Designing a minibinder against ribosomal protein L17

The target is L17, a protein of the large (50S) ribosomal subunit, here from a candidate bacterial phylum.

Target sequence: MRHRRKGSRLNRKSNQLKALLRNLVTSLVLNDSIITTEAKVKTLIPVFDRLVLKGRKQEKREAIRDVKKVLFGEVAQRKFIEEIVPALEGRTSGFTTRTKIGFRDGDNAPIYKISILTEGVFSNQNPEVKSEKSEKIEA

The starting binder has 64 residues and three helices: PSEAELRRELTYLGIDVMFGMIDEDEYWDKYYEIKEKYKDMFPKPDEIYRIHMKYLEEMEKDAQ

A model of the two together, with the target as the first chain:
Amino acid sequence: MRHRRKGSRLNRKSNQLKALLRNLVTSLVLNDSIITTEAKVKTLIPVFDRLVLKGRKQEKREAIRDVKKVLFGEVAQRKFIEEIVPALEGRTSGFTTRTKIGFRDGDNAPIYKISILTEGVFSNQNPEVKSEKSEKIEA
Amino acid sequence: PSEAELRRELTYLGIDVMFGMIDEDEYWDKYYEIKEKYKDMFPKPDEIYRIHMKYLEEMEKDAQ
């Protein structure tokens, strides 16, 4: 008589964590920064770092195959491979930075902003913000 | 070879298998490659499992 499934809760827990990480990494790639708890930031960093290394593979087909396993959607995948990975070229350590911005009101979880460290990542090139800041300082 | 590098390589191995970036044959190839590189520093199997599967959960605990 068979009453129990052979599947384990450990596999389900791993799948839930995987989905969480995919959503976080996808959001980071699409928005260049995200705001979330310290625990999620600590988990996100090694996943993002590993994904950058996968995107640097000389075999483009393999790089795309690996990136697709983490990032949801073609937009995020293209941005990562074509913009983010090249912008991180030359960095040997640390592809992200994080800044504590406070605590979440409900449970006092520490909240951080994590951002991708990309040289010359001025996708929209906003010189007006720069000029506005200068006028504001002088005024 | 350092303990920090060993831990990073094992963390990356765990991430690779978690997302299905490597198959079972590739996992064992890399597993023994790391073991040969680090020799006496290489952890026992139950600690390897912990690094692969529970690394991320322990970071959630540290948030509390």
């Amino acid at each position: 008589m068979r009453h129990r499934r052979k599947g384990s809760r450990l596999n389900r827990k791993s799948n839930q964590l995987k989905a969480l990480l995919r959503n976080l990494v996808t959001s980071l790639v699409l928005n260049d920064s995200i705001i979330t708890t310290e625990a999620k930031v600590k988990t996100l960093i090694p996943v993002f770092d590993r994904l950058v290394l996968k995107g640097r593979k000389q075999e483009k087909r393999e790089a795309i195959r690996d990136v697709k396993k983490v990032l949801f959607g073609e937009v995020a995948q293209r941005k990562f491979i074509e913009e983010i990975v090249p912008a991180l070229e030359g960095r040997t350590s640390g592809f992200t930075t994080r800044t504590k911005i406070g605590f979440r009101d409900g449970d006092n979880a520490p909240i951080y902003k994590i951002s991708i460290l990309t040289e010359g990542v001025f996708s929209n090139q906003n010189p007006e913000v720069k000029s506005e800041k200068s006028e504001k300082i002088e005024a | 070879p350092s303990e920090a590098e060993l831990r990073r390589e094992l963390t990356y191995l765990g991430i690779d298998v978690m997302f299905g970036m490597i198959d079972e044959d590739e996992y064992w190839d890399k597993y023994y490659e790391i073991k040969e590189k680090y020799k006496d520093m290489f952890p026992k199997p139950d600690e390897i499992y912990r690094i692969h599967m529970k690394y991320l959960e322990e970071m959630e605990k540290d948030a509390q």

The site is mostly helical. It mixes the target's nonpolar L10, L17, L21, P46, V47 and V70 with basic residues such as K13, K18, K40, R50 and K54. Every structure and outcome described here is computed, and none is measured. Each round makes one change to the binder and compares the result with the best design so far.

Is the predicted effect of I15W on affinity enhancing, neutral or detrimental? Strongly detrimental. The binder's I15, in helix 1, rests against the target's P46, V47 and R50. With tryptophan, the binder can no longer be placed reliably, which suggests the large ring does not fit. I15 stays.

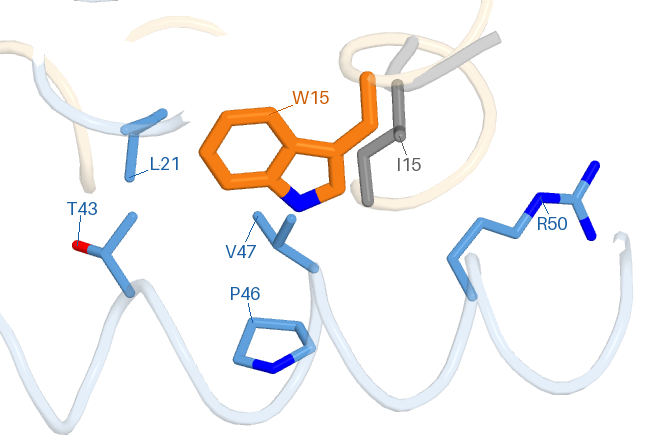
I15W beside the target's P46, V47 and R50, with the old side chain gray, the new one orange and target residues blue. Throughout, dashed lines are the polar contacts of just the one model drawn; the text counts only contacts that most of the models share.

Is the D16S variant predicted to strengthen or weaken binding? To weaken it greatly. In helix 1, the binder's D16 forms salt bridges with the target's R50 and K54. Serine has no charge to offer them, a likely reason the model finds no dependable arrangement. D16 stays.

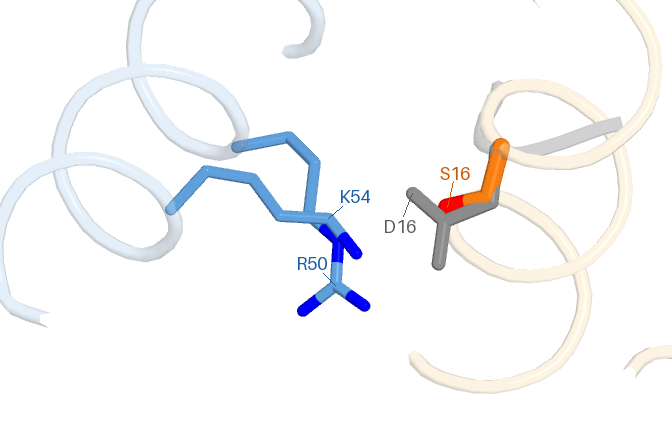
D16S laid onto the earlier design's pose, with the target's R50 and K54.

Does E57D raise, lower or preserve predicted binding? It roughly preserves it. Neither acid makes lasting contact with the target from this spot in helix 3, although the binder shifts position. The change is not kept.

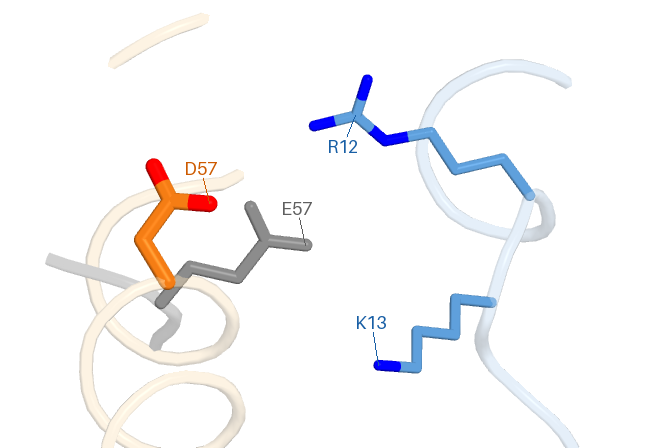
E57D with the target's R12 and K13.

How would you class the effect of F19I on predicted affinity? Strongly detrimental. The binder's F19, in helix 1, nestles among the target's K18, L21, R22, V47 and V70. Isoleucine leaves the binder's placement uncertain, perhaps because a shorter, branched side chain cannot fill the space of a flat ring. F19 stays.

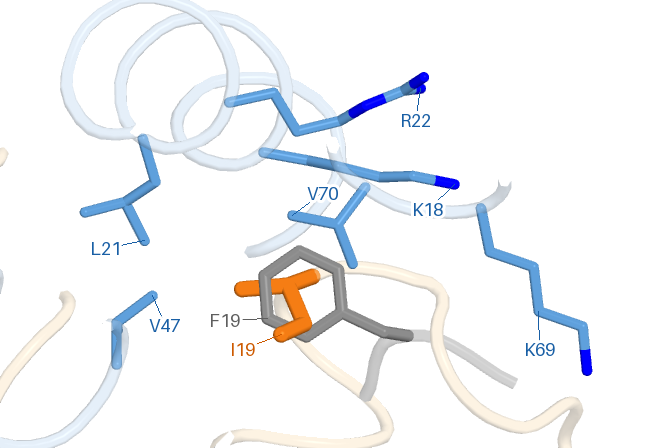
F19I among the target's K18, L21, R22, V47 and V70.

Should F19Y be expected to strengthen or weaken binding? To weaken it. Tyrosine hydrogen-bonds to the backbone of the target's K18 and still meets R22 and V70, but loses L21 and V47. Elsewhere, the binder's M18 reaches the target's K18, and its Y55 trades contact with P46 for a backbone hydrogen bond to T43. The hydroxyl seems to draw the ring away from its nonpolar partners, and F19 is retained.

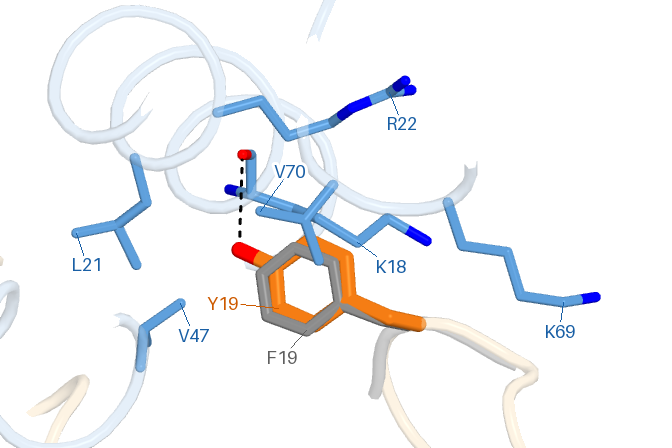
F19Y among the target's K18, L21, R22, V47 and V70.

Will K30Q raise, lower or preserve modelled binding? It leaves it about the same. This helix 2 position has no persistent target contact with either side chain. The binder's D62 newly meets the target's T37, without evident benefit, and the change is set aside.

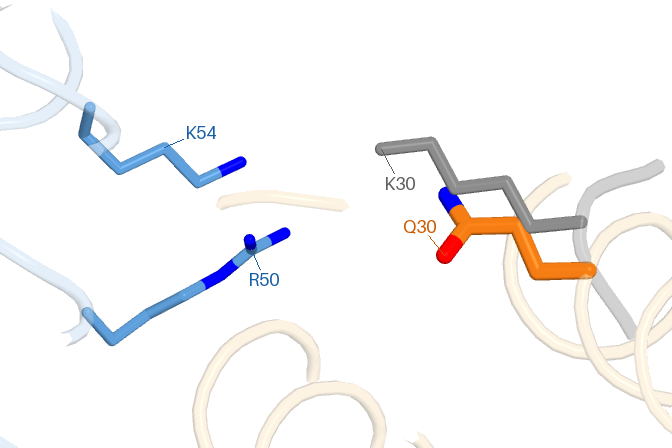
K30Q with the target's R50 and K54.

Is M59I enhancing, neutral or detrimental for computed affinity? About neutral. In helix 3, the binder's M59 touches the target's T43. Isoleucine adds L17, L20 and L21, and the binder's W28 reaches the target's R2. Extra contacts do not always improve a prediction, and M59 stays.

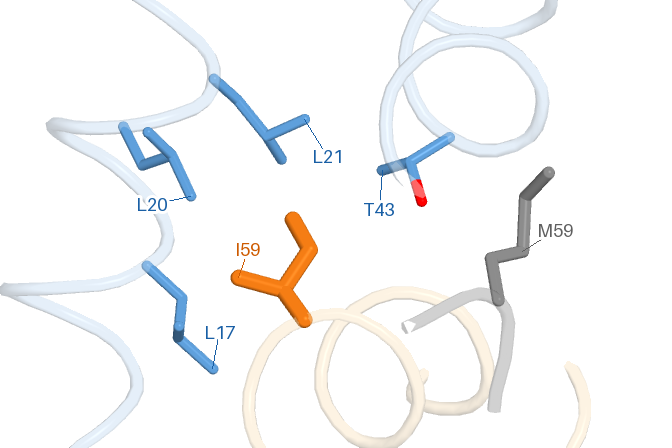
M59I, with the old binder laid onto the new pose, beside the target's L17, L20, L21 and T43.

Is H52Q predicted to strengthen or weaken binding? To strengthen it. The binder's H52, in helix 3, has no regular partner on the target, whereas glutamine lies against L10. The binder also shifts, bringing its M18 onto the target's K18 and giving its Y55 a backbone hydrogen bond to T43. The gain may come from this reseating as much as from the glutamine's own contact. H52Q is carried forward.

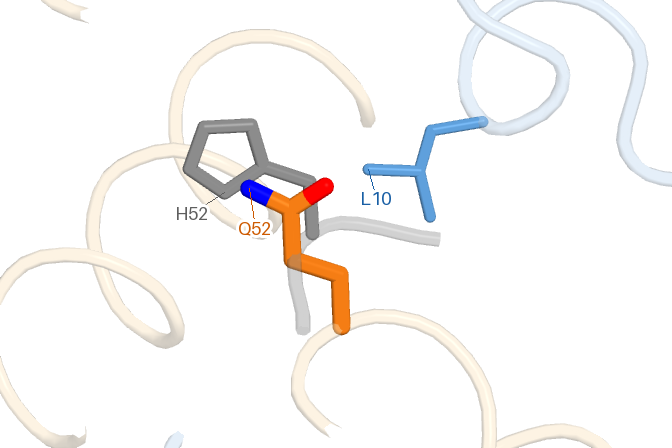
H52Q beside the target's L10.

Does Y55V raise, lower or preserve predicted binding? It lowers it. The binder's Y55, in helix 3, covers the target's T43 and P46 and makes the backbone hydrogen bond to T43. Valine still touches T43 but loses the rest, probably because it offers much less surface. Y55 stays.

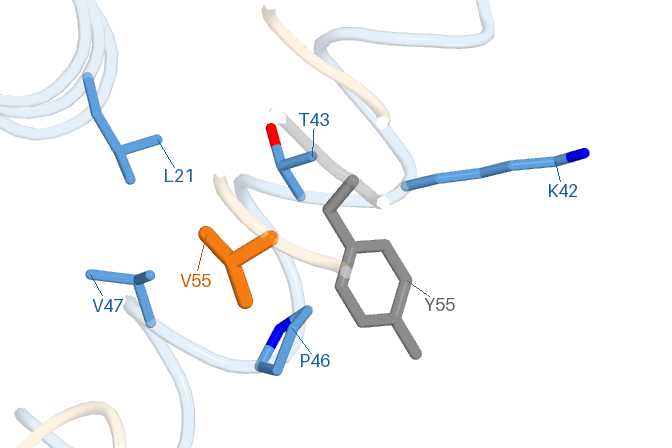
Y55V beside the target's T43 and P46.

How would you class M18Y for predicted affinity? Enhancing. In helix 1, the binder's M18 leans on the target's K18 and forms a backbone hydrogen bond with it. Tyrosine keeps both interactions, reaches the target's L10, and adds a hydrogen bond to the backbone of K18. A broad ring with a polar tip plausibly suits this mix of nonpolar surface and exposed backbone. M18Y joins H52Q in the best design so far.

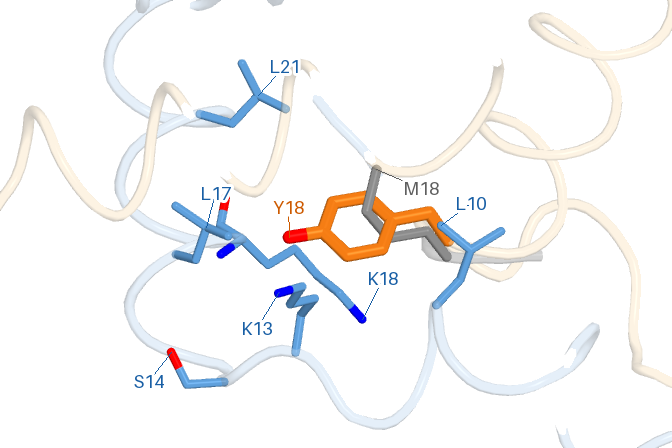
M18Y beside the target's L10, K13 and K18.

Is F19M expected to strengthen or weaken binding? To weaken it greatly. Methionine keeps the target's K18, L21, R22 and V70 but loses V47. New contacts from the binder's Y18 to the target's S14 backbone, and from its M21 to V70, do not compensate. A flexible chain apparently cannot fill this space as the ring does, so F19 stays.

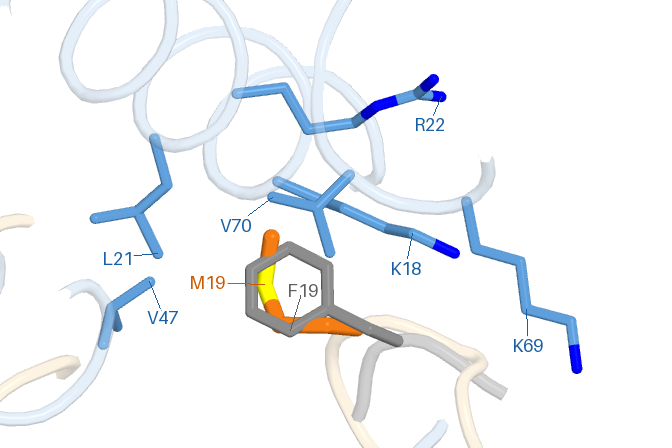
F19M among the target's K18, L21, R22, V47 and V70.

Will F19K raise, lower or preserve modelled binding? It lowers it sharply, and no reliable bound arrangement emerges. Lysine removes the ring and would put a positive charge among nonpolar groups, close to the target's own K18 and R22. Both effects probably count against it, and it is discarded.

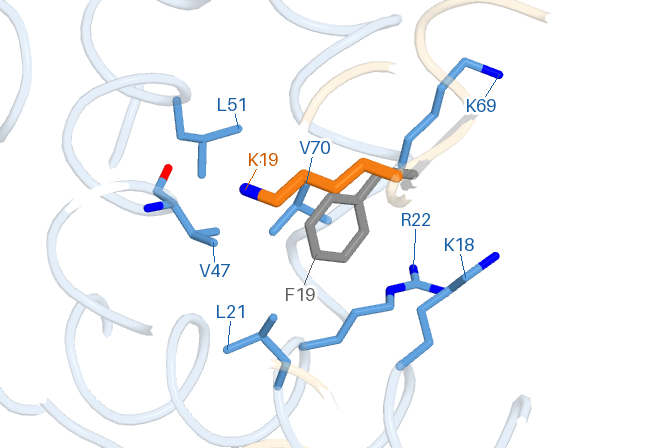
F19K laid onto the earlier design's pose, with the target's K18, L21, R22, V47 and V70.

Is I15L enhancing, neutral or detrimental for computed affinity? Enhancing. Leucine keeps the target's P46 and V47 but gives up R50, while the binder's Y55 and L56 lose the target's K42 and L17, respectively. These losses do not explain the gain. Leucine may simply fit better, and it generally favors a helix more than isoleucine does. I15L is carried forward.

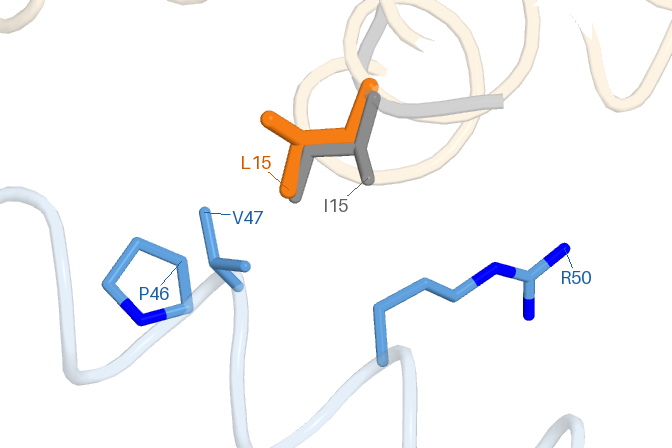
I15L beside the target's P46, V47 and R50.

Is Y18D predicted to strengthen or weaken binding? To weaken it greatly. The binder's Y18 now lies against the target's K13 and K18, and aspartate keeps only the backbone hydrogen bond to K18. In helix 3, the binder's M53 loses the target's L10, E57 loses its salt bridge to K13, and M59 loses L17. An acid might seem a good match for lysines, but covering their hydrocarbon stems appears to matter more. Y18 stays.

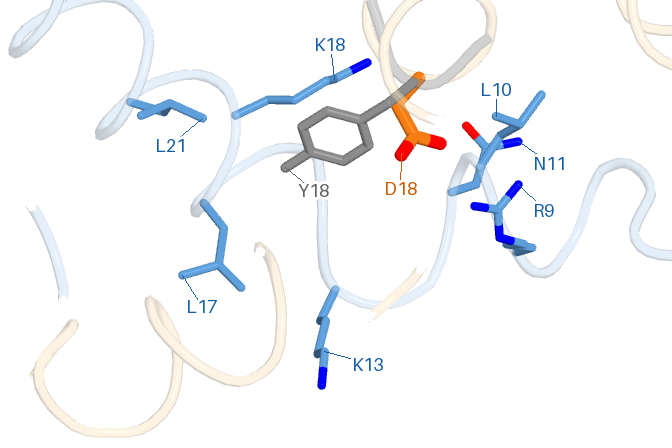
Y18D beside the target's L10, K13 and K18.

Does Y18Q raise, lower or preserve predicted binding? It lowers it sharply. Glutamine also keeps only the backbone hydrogen bond, and the binder's M53 loses the target's K13. Since a neutral side chain fares badly too, lost packing is a likelier cause than charge. Y18 is retained.

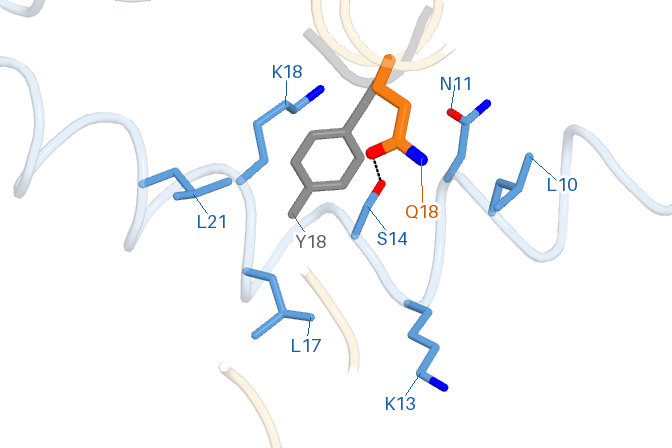
Y18Q beside the target's L10, K13 and K18.

How would you class D29S for predicted affinity? About neutral. Neither aspartate nor serine engages the target consistently from this helix 2 position, so there is little to gain or lose. The change is not kept.

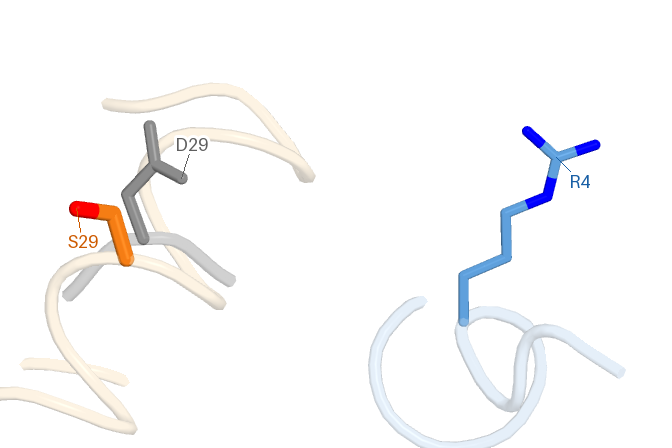
D29S with the target's R4.

Should Y55I be expected to strengthen or weaken binding? To weaken it. Isoleucine preserves the backbone hydrogen bond to the target's T43 but no longer lies against that residue. Taken with valine, this suggests that smaller, branched side chains cannot supply the surface of the ring. Y55 stays.

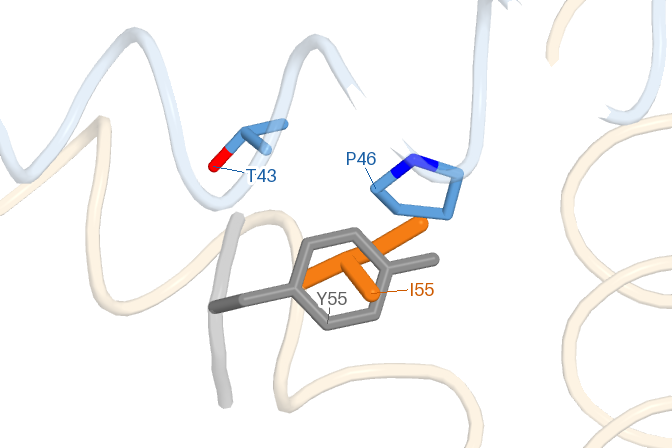
Y55I beside the target's T43 and P46.

Will E57Y raise, lower or preserve modelled binding? It lowers it. The binder's E57, without a partner when aspartate was tried, now forms a salt bridge with the target's K13. Tyrosine only grazes that lysine, and a new contact between the binder's Y49 and the target's K6 does not make up for it. The lost charge pair is the probable cause, and E57 stays.

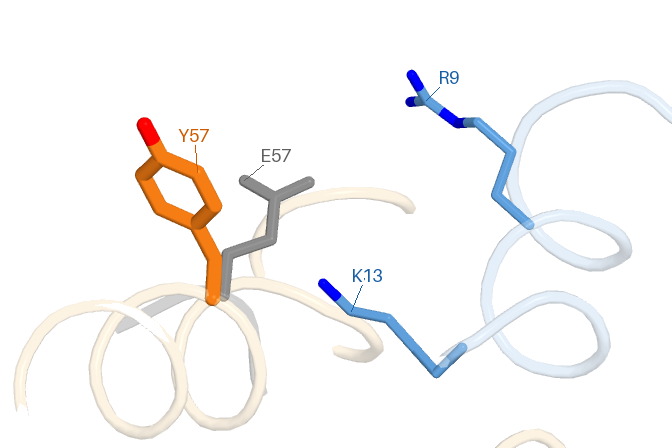
E57Y beside the target's R9 and K13.

Is D62A enhancing, neutral or detrimental for computed affinity? Strongly detrimental. Near the end of helix 3, the binder's D62 hydrogen-bonds to the target's T37, sits against T37 and A39, and forms a salt bridge with K40. Alanine merely brushes A39, so a polar anchor seems to be lost. D62 stays.

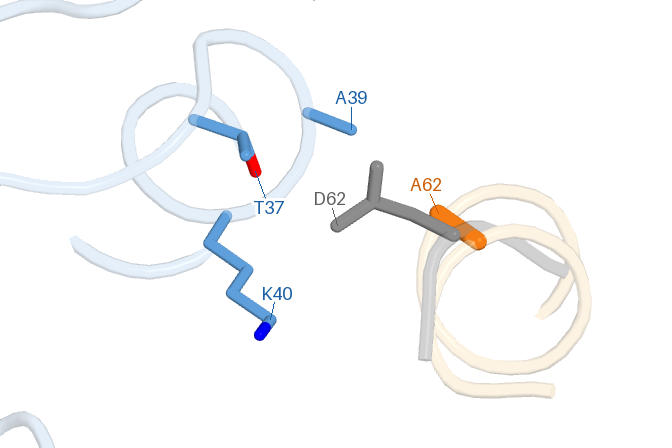
D62A beside the target's T37, A39 and K40.

The best design overall carries I15L, M18Y and H52Q. It is predicted to bind far better than the start, and its interface is modelled with confidence.

Final sequence: PSEAELRRELTYLGLDVYFGMIDEDEYWDKYYEIKEKYKDMFPKPDEIYRIQMKYLEEMEKDAQ

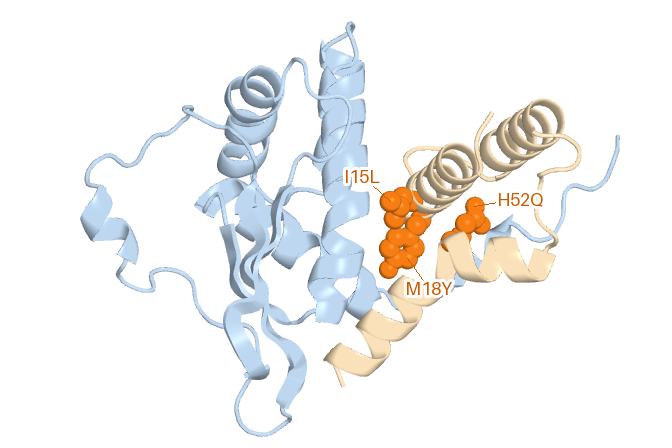
The whole final complex, with the target pale blue, the binder pale orange and the side chains that differ from the start as orange spheres.

The predictions favor a binder that grips this target with helix 1 and supports that grip with helix 3. In helix 1, they favor leucine at 15 against the target's P46 and V47, an acid at 16 facing R50 and K54, and tyrosine at 18 across K13 and K18. Position 19 does best with phenylalanine, reaching the target's L21, V47 and V70; even tyrosine falls short.

In helix 3, they favor glutamine at 52 beside the target's L10, tyrosine at 55 over T43, and acids at 57 and 62 paired with K13 and K40. Binder positions 29, 30 and 59 tolerate the substitutions tried. The predictions argue against tryptophan at 15, smaller polar residues at 18, replacing the ring at 19 or 55, and removing an acid that has a basic partner on the target.